Side-chain replacements in a nanobody designed against a bacterial DUF5679 protein

A proline in a loop near the N terminus, met by three of the binder's aromatic rings, marked the site on the target, a bacterial DUF5679 domain-containing protein. The site extended from this loop over neighbouring helices and strands. All structures and binding effects were obtained by computation, and none was measured.

Target sequence: MPIQPDNPFTPQAAKRWIKIPQWAQEKILANVFCGKCLGSVPIILEKAEMRDRDLILMGTCNNCGKKICRVVEPE

Starting nanobody (VHH): QVQLQESGGGLVQPGGSLRLSCAASGDTSSILRMGWYRQSPGKQRELVATIYGSGYTQHVYSVKGRFTISRENAKNAWYLQMNSLKPEDTGVYYCHALFSDGSASWGQGTQVTVSS

Predicted complex (target, then binder):
């Protein structure tokens, strides 16, 4: 059977993400460092996964398109 | 269970337009994020645009100014307006929903072909 594409948010990352209030989610997404722009930019969020206890948000810079990520540590 | 159905795909000439629709069956109040993804043969499925429950939208760099994601709450429908289409936009377009319980689902896909 062919393998179907995985969910862009792993189940554990999704559960972690949905516990963050929407206003906080938007602040997190608006404030990601982009090494090409040399500053804080919005991330276009493409996928999410867990690395140990950290939530890793992965996507691209809203301003230049470079791949960037944001680590969200446990409360 | 909420099911997603895409429609609106087709064959269109370069420079043309299409509007894709994603209709959700069932209770859509649980959808926190809806996204449009696309996949060409032999490539990975990639994000095109996304809209959050708040109305916050994001479009990937390659489609900014050409594509617009939107939502019509009264119809439980999400749209992707695609203008100035290019051959590289060819692929199967899927909608993807992230739900409030952390689960997610994909639609079945609609083919978009940009060619003369």

Numbering was sequential along each chain and followed no antibody scheme. In the starting model, binder Y37, H96 and W106 surrounded the proline, target P8, while binder R33, Y37 and Q58 formed hydrogen bonds to the backbone of the target strand spanning I43 to E46. Each candidate was built from and compared with the baseline, the best design at that point.

Replacing G with S at position 102, in CDR3, was predicted to be strongly deleterious. The glycine had lain at the margin of target helix residues A14, K15 and I18. No reliable complex was obtained with serine, so the cause remained unclear, and the baseline was kept.

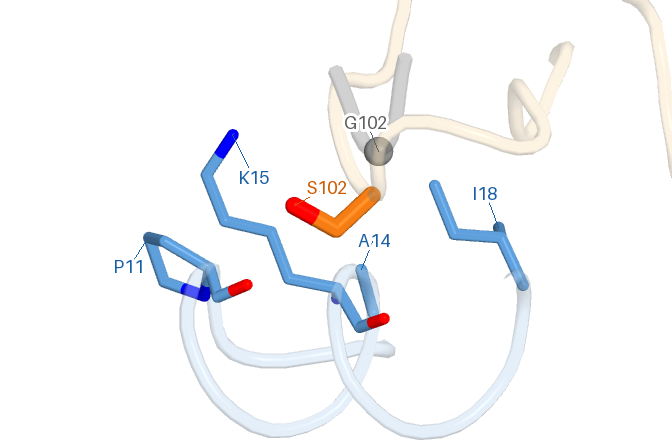
G to S at position 102 is overlaid on the earlier pose, with the old residue gray, the new one orange and target P11, A14, K15 and I18 blue. These views use one predicted model apiece and draw its polar contacts as dashes; the text counts only contacts that most of the models share.

The next candidate combined L to I at position 32, Y to R at position 56 and G to V at position 102, and predicted binding was much weaker. L32 in CDR1 had rested against target I18, and Y56 in CDR2 against target E26. The candidate could not be placed with confidence and was dropped, with no single replacement identifiable as the cause.

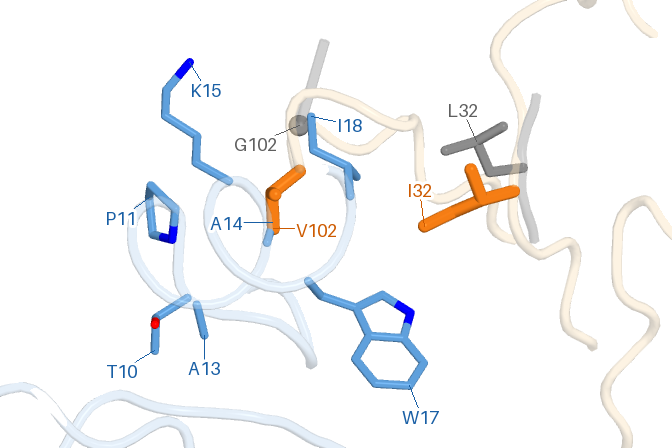
G to V at position 102 and L to I at position 32 are overlaid on the earlier pose near target A14, K15, W17 and I18.

Together, H to L at position 59, D to Y at position 101 and G to E at position 102 were predicted to impair binding severely. H59 in CDR2 had grazed target I44, and the backbone of D101 in CDR3 had hydrogen-bonded to target K15. The new binding mode was uncertain, and none of these replacements was retained.

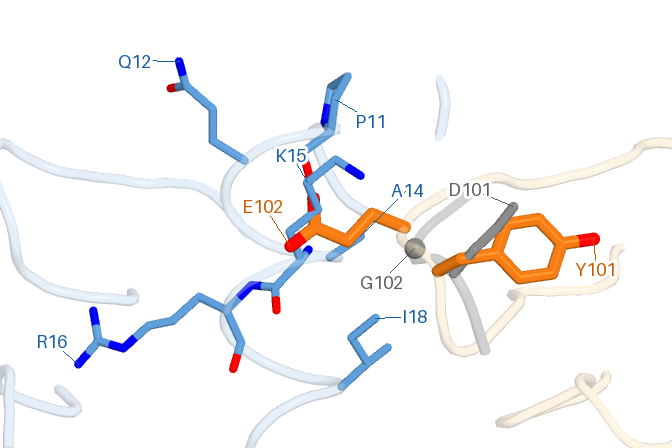
G to E at position 102 and D to Y at position 101 are overlaid on the earlier pose near target A14, K15 and I18.

For D to G at position 101 alone, the predicted effect was strongly negative. No dependable complex emerged, and aspartate was kept. Although the bond to target K15 had used the binder's backbone, glycine may have left the loop too flexible to present it.

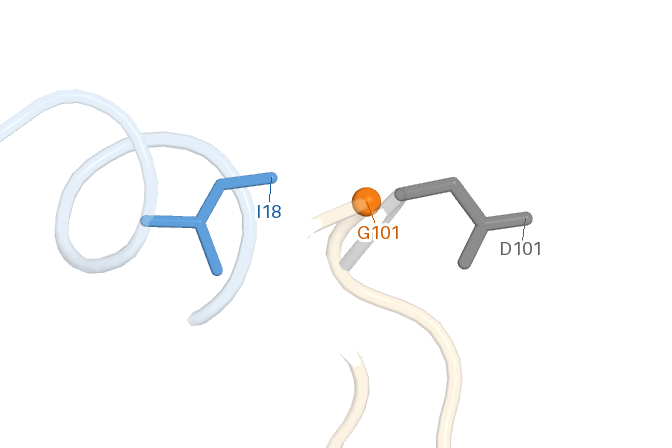
D to G at position 101 is overlaid on the earlier pose beside target I18.

S to I at position 100, also in CDR3, was predicted to be highly damaging. The serine had only brushed target I18. A larger hydrophobic group might have suited that neighbour, but the candidate had no convincing placement to explain the result, and serine stayed.

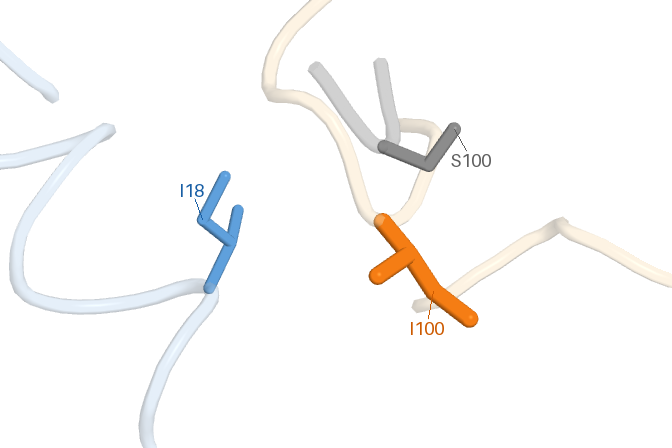
S to I at position 100 is shown with target I18.

A candidate carrying T to I at position 28, Y to F at position 52 and Y to F at position 56 was predicted to improve binding and became the baseline. Position 28 in CDR1 made no lasting target contact in either form. In CDR2, Y52 had packed against target L29, whereas F52 lightly touched W17 and L29, and F56 preserved the contact with target E26. Binder L47 gained a backbone hydrogen bond to target E46. Both tyrosine hydroxyls thus appeared dispensable, although the benefit could not be assigned to any one replacement.

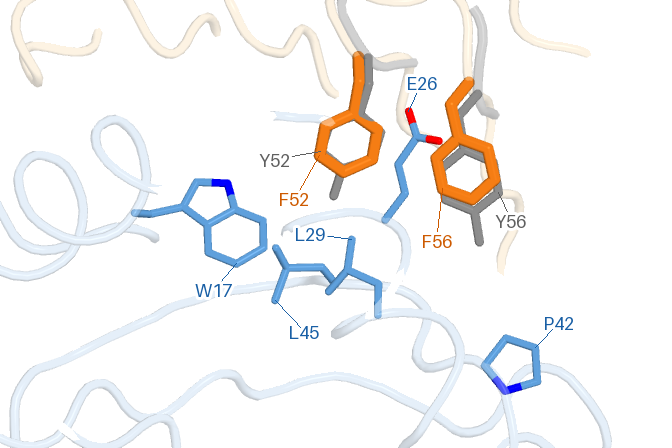
Y to F at positions 52 and 56 is shown with target W17, E26 and L29.

S to Y at position 105, in CDR3, was predicted to be neutral. The serine had no persistent partner, and the tyrosine only just reached target N7, suggesting a peripheral position. Binder L98 added a contact with target A14, but the baseline was unchanged.

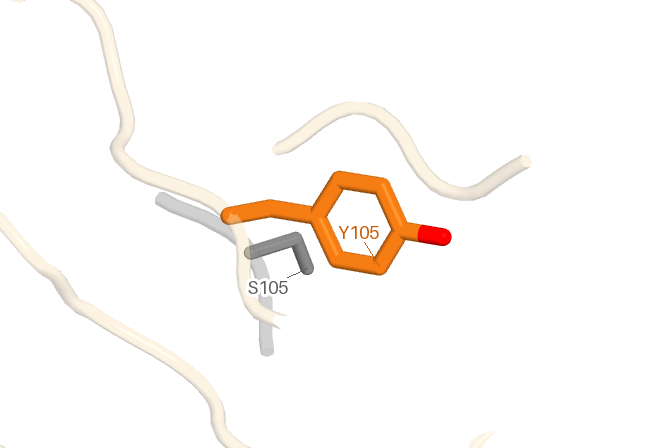
S to Y at position 105 is shown, with no target residue near enough to draw.

With H to Y at position 96, in CDR3, predicted binding was far weaker. Like histidine, the tyrosine hydrogen-bonded to target N7 and lay against P8, but the backbone bond from binder L47 to target E46 was lost. The larger ring may have disturbed the surrounding fit, and histidine was retained.

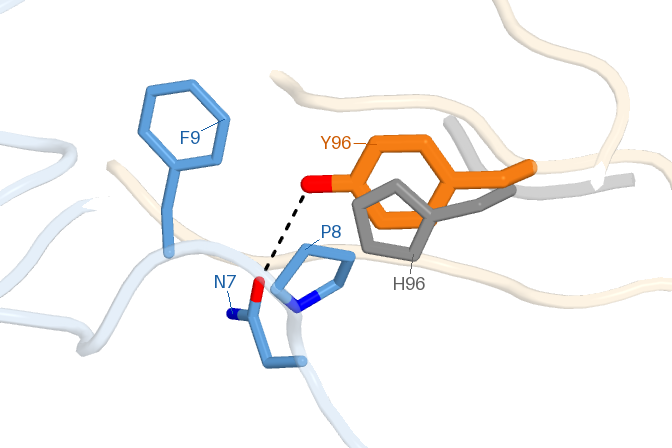
H to Y at position 96 is shown with target N7, P8 and F9.

The combination of R to L at position 33, F to H at position 99 and G to N at position 102 had a strongly negative predicted effect and was discarded. R33 in CDR1 had packed against target F9 and bonded to the L45 backbone, while F99 in CDR3 had skimmed target I18. A leucine side chain cannot form that bond, but with simultaneous changes and no trustworthy complex, this explanation remained tentative.

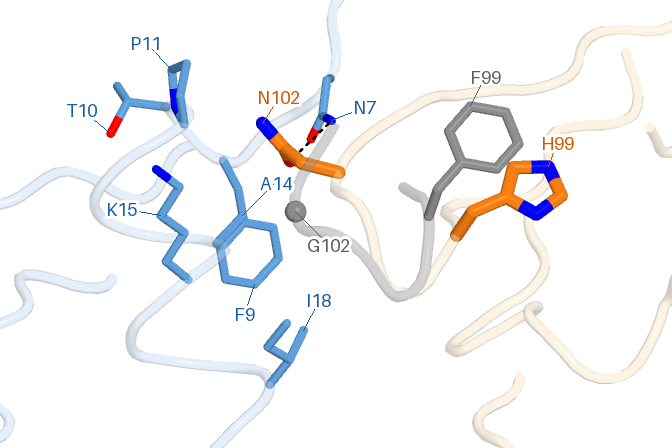
G to N at position 102 and F to H at position 99 are shown with target F9, A14, K15 and I18.

Q to Y at position 58, in CDR2, was predicted to be severely deleterious. The glutamine had hydrogen-bonded to the backbone of target I43 and L45 while resting on I44. Tyrosine contacted I44 and N62 without those bonds, and the nanobody sat differently. Glutamine was kept, its amide probably suiting the strand by offering both a donor and an acceptor.

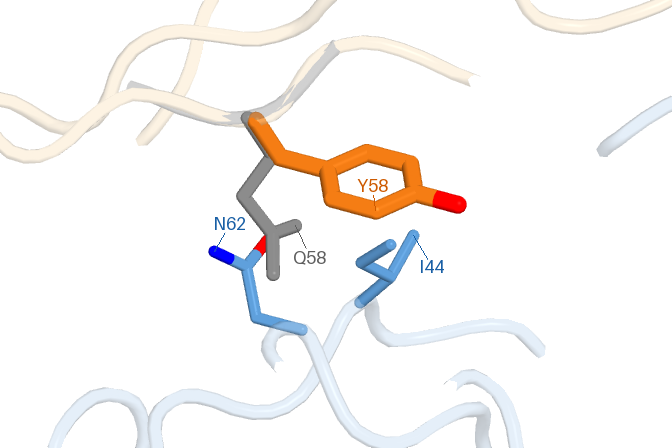
Q to Y at position 58 is shown with target I44 and N62, the old binder overlaid on the new pose.

H to F at position 96 was predicted to impair binding greatly and was not adopted. Packing against target P8 persisted and binder L98 gained contact with target A14, but the hydrogen bond to target N7 disappeared. Since tyrosine had kept that bond and also fared poorly, histidine's compact ring probably mattered as well.

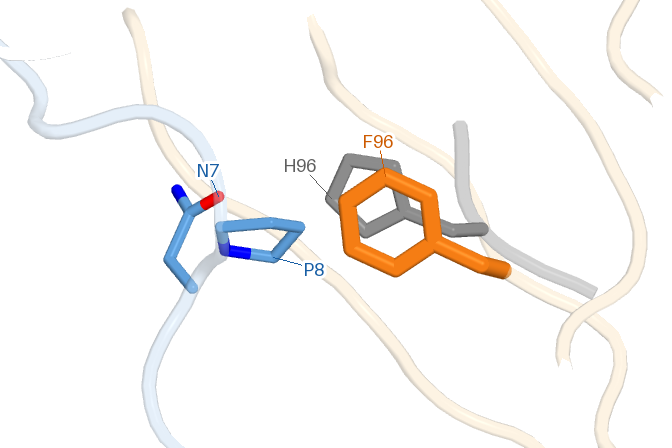
H to F at position 96 is shown with target N7 and P8.

G to S at position 102, now on the baseline containing I28, F52 and F56, was predicted to be beneficial and was carried forward. Serine settled against target A14 and K15, which glycine had scarcely reached, perhaps filling a small gap. The contacts did not explain the earlier, opposite result, which could have reflected the different background or uncertainty in the prediction.

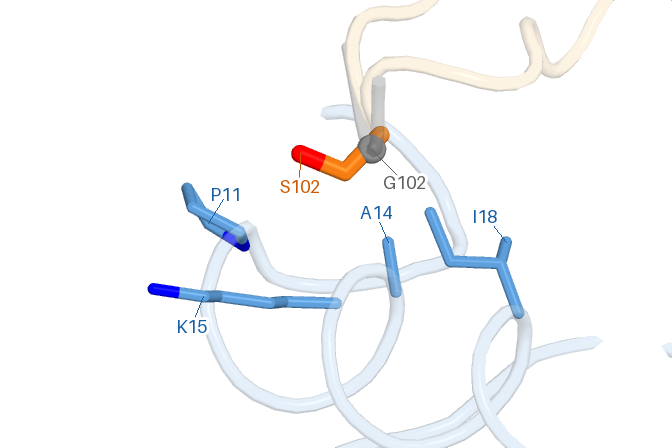
G to S at position 102 is shown with target P11, A14, K15 and I18.

After L to H at position 32, predicted binding was stronger, and this candidate became the baseline. Leucine had packed only against target I18, whereas histidine lay against both W17 and I18 and hydrogen-bonded to W17. A small polar ring plausibly suited the tryptophan, which offers a broad face and an NH group. Binder L98 also gained contact with target I18, although binder S54 lost its bond to target E26 and binder A104 its contact with target N7.

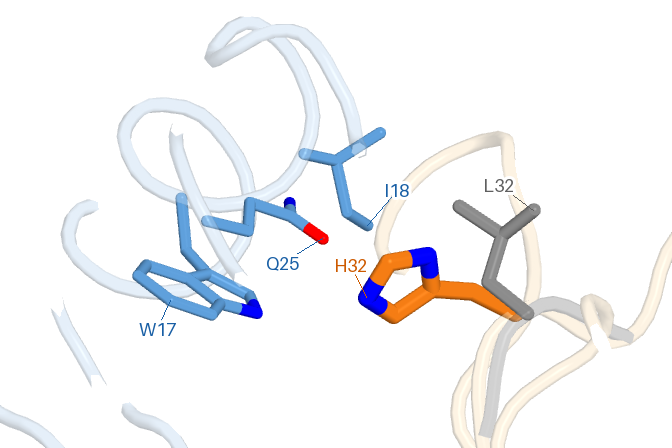
L to H at position 32 is shown with target W17, I18 and Q25.

F to M at position 56 was predicted to be tolerated, with no clear gain. By this stage F56 only grazed target E26 and L29. Methionine packed against E26, and binder W106 gained a hydrogen bond to the backbone of target P5. These additions apparently counted for little, and phenylalanine remained.

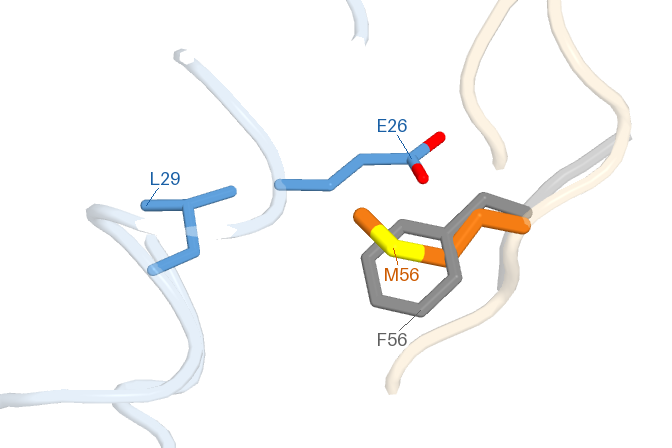
F to M at position 56 is shown with target E26 and L29.

Introducing S to A at position 54, F to I at position 56 and S to Y at position 100 was predicted to be very damaging. Alanine removed the hydroxyl from S54, a CDR2 residue that had hydrogen-bonded to target Q22, while the other two positions had made only marginal contacts. No reliable arrangement was found, the contributions could not be separated, and the baseline stood.

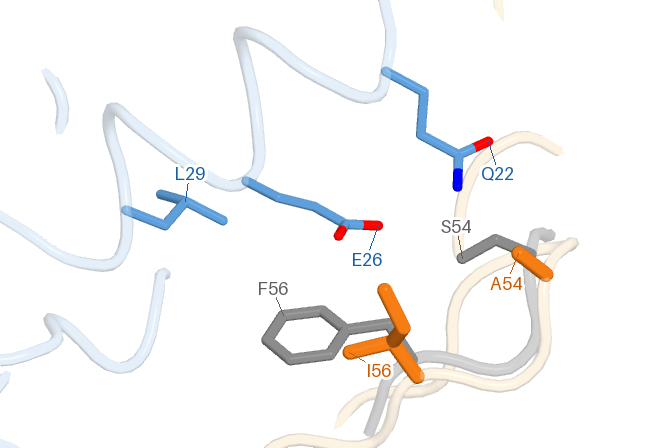
S to A at position 54 and F to I at position 56 are overlaid on the earlier pose near target Q22, E26 and L29.

For H to F at position 32, R to F at position 33 and S to D at position 102, the predicted effect was strongly negative. Phenylalanine side chains could not reproduce the hydrogen bonds to target W17 and the L45 backbone, and aspartate added bulk and charge where serine had met target A14 and K15. Any of these might have contributed, but the complex was too uncertain to tell, and the candidate was set aside.

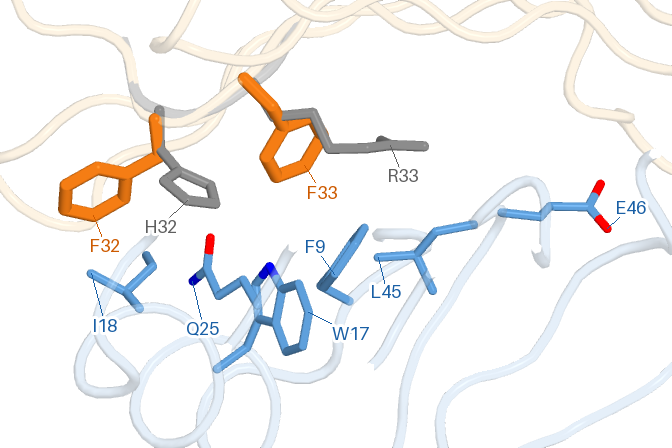
H to F at position 32 and R to F at position 33 are overlaid on the earlier pose near target F9, W17, I18 and L45.

The best design overall carried T to I at position 28, L to H at position 32, Y to F at positions 52 and 56, and G to S at position 102. Its interface was modelled with confidence, and its predicted binding was much stronger than that of the starting nanobody.

Final sequence: QVQLQESGGGLVQPGGSLRLSCAASGDISSIHRMGWYRQSPGKQRELVATIFGSGFTQHVYSVKGRFTISRENAKNAWYLQMNSLKPEDTGVYYCHALFSDSSASWGQGTQVTVSS

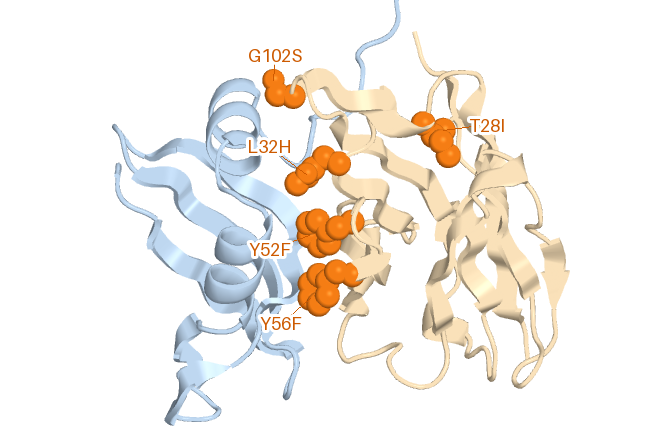
The whole final complex is shown with the target pale blue, the binder pale orange and the side chains that differ from the start as orange spheres.

Overall, the predictions favored a binder that hydrogen-bonded to the target's strand backbone through an amide at position 58, supported by R33 and Y37, and that met target N7 and P8 with a compact histidine at position 96. Along the target helices, they favored a polar ring at position 32 for W17 and I18 and, in the later background only, a small serine at position 102 for A14 and K15. Binder F52 covered target L29, binder L98 bridged target F9 and I18, and binder S54 bonded to target Q22. Framework residues Y37, R45, L47, Y61, K64 and W106 also carried contacts but were never varied, while positions 56 and 105 allowed some latitude. The predictions disfavored larger rings at position 96, tyrosine at 58, isoleucine at 100 and glycine at 101, as well as the combined replacements that removed R33 or S54.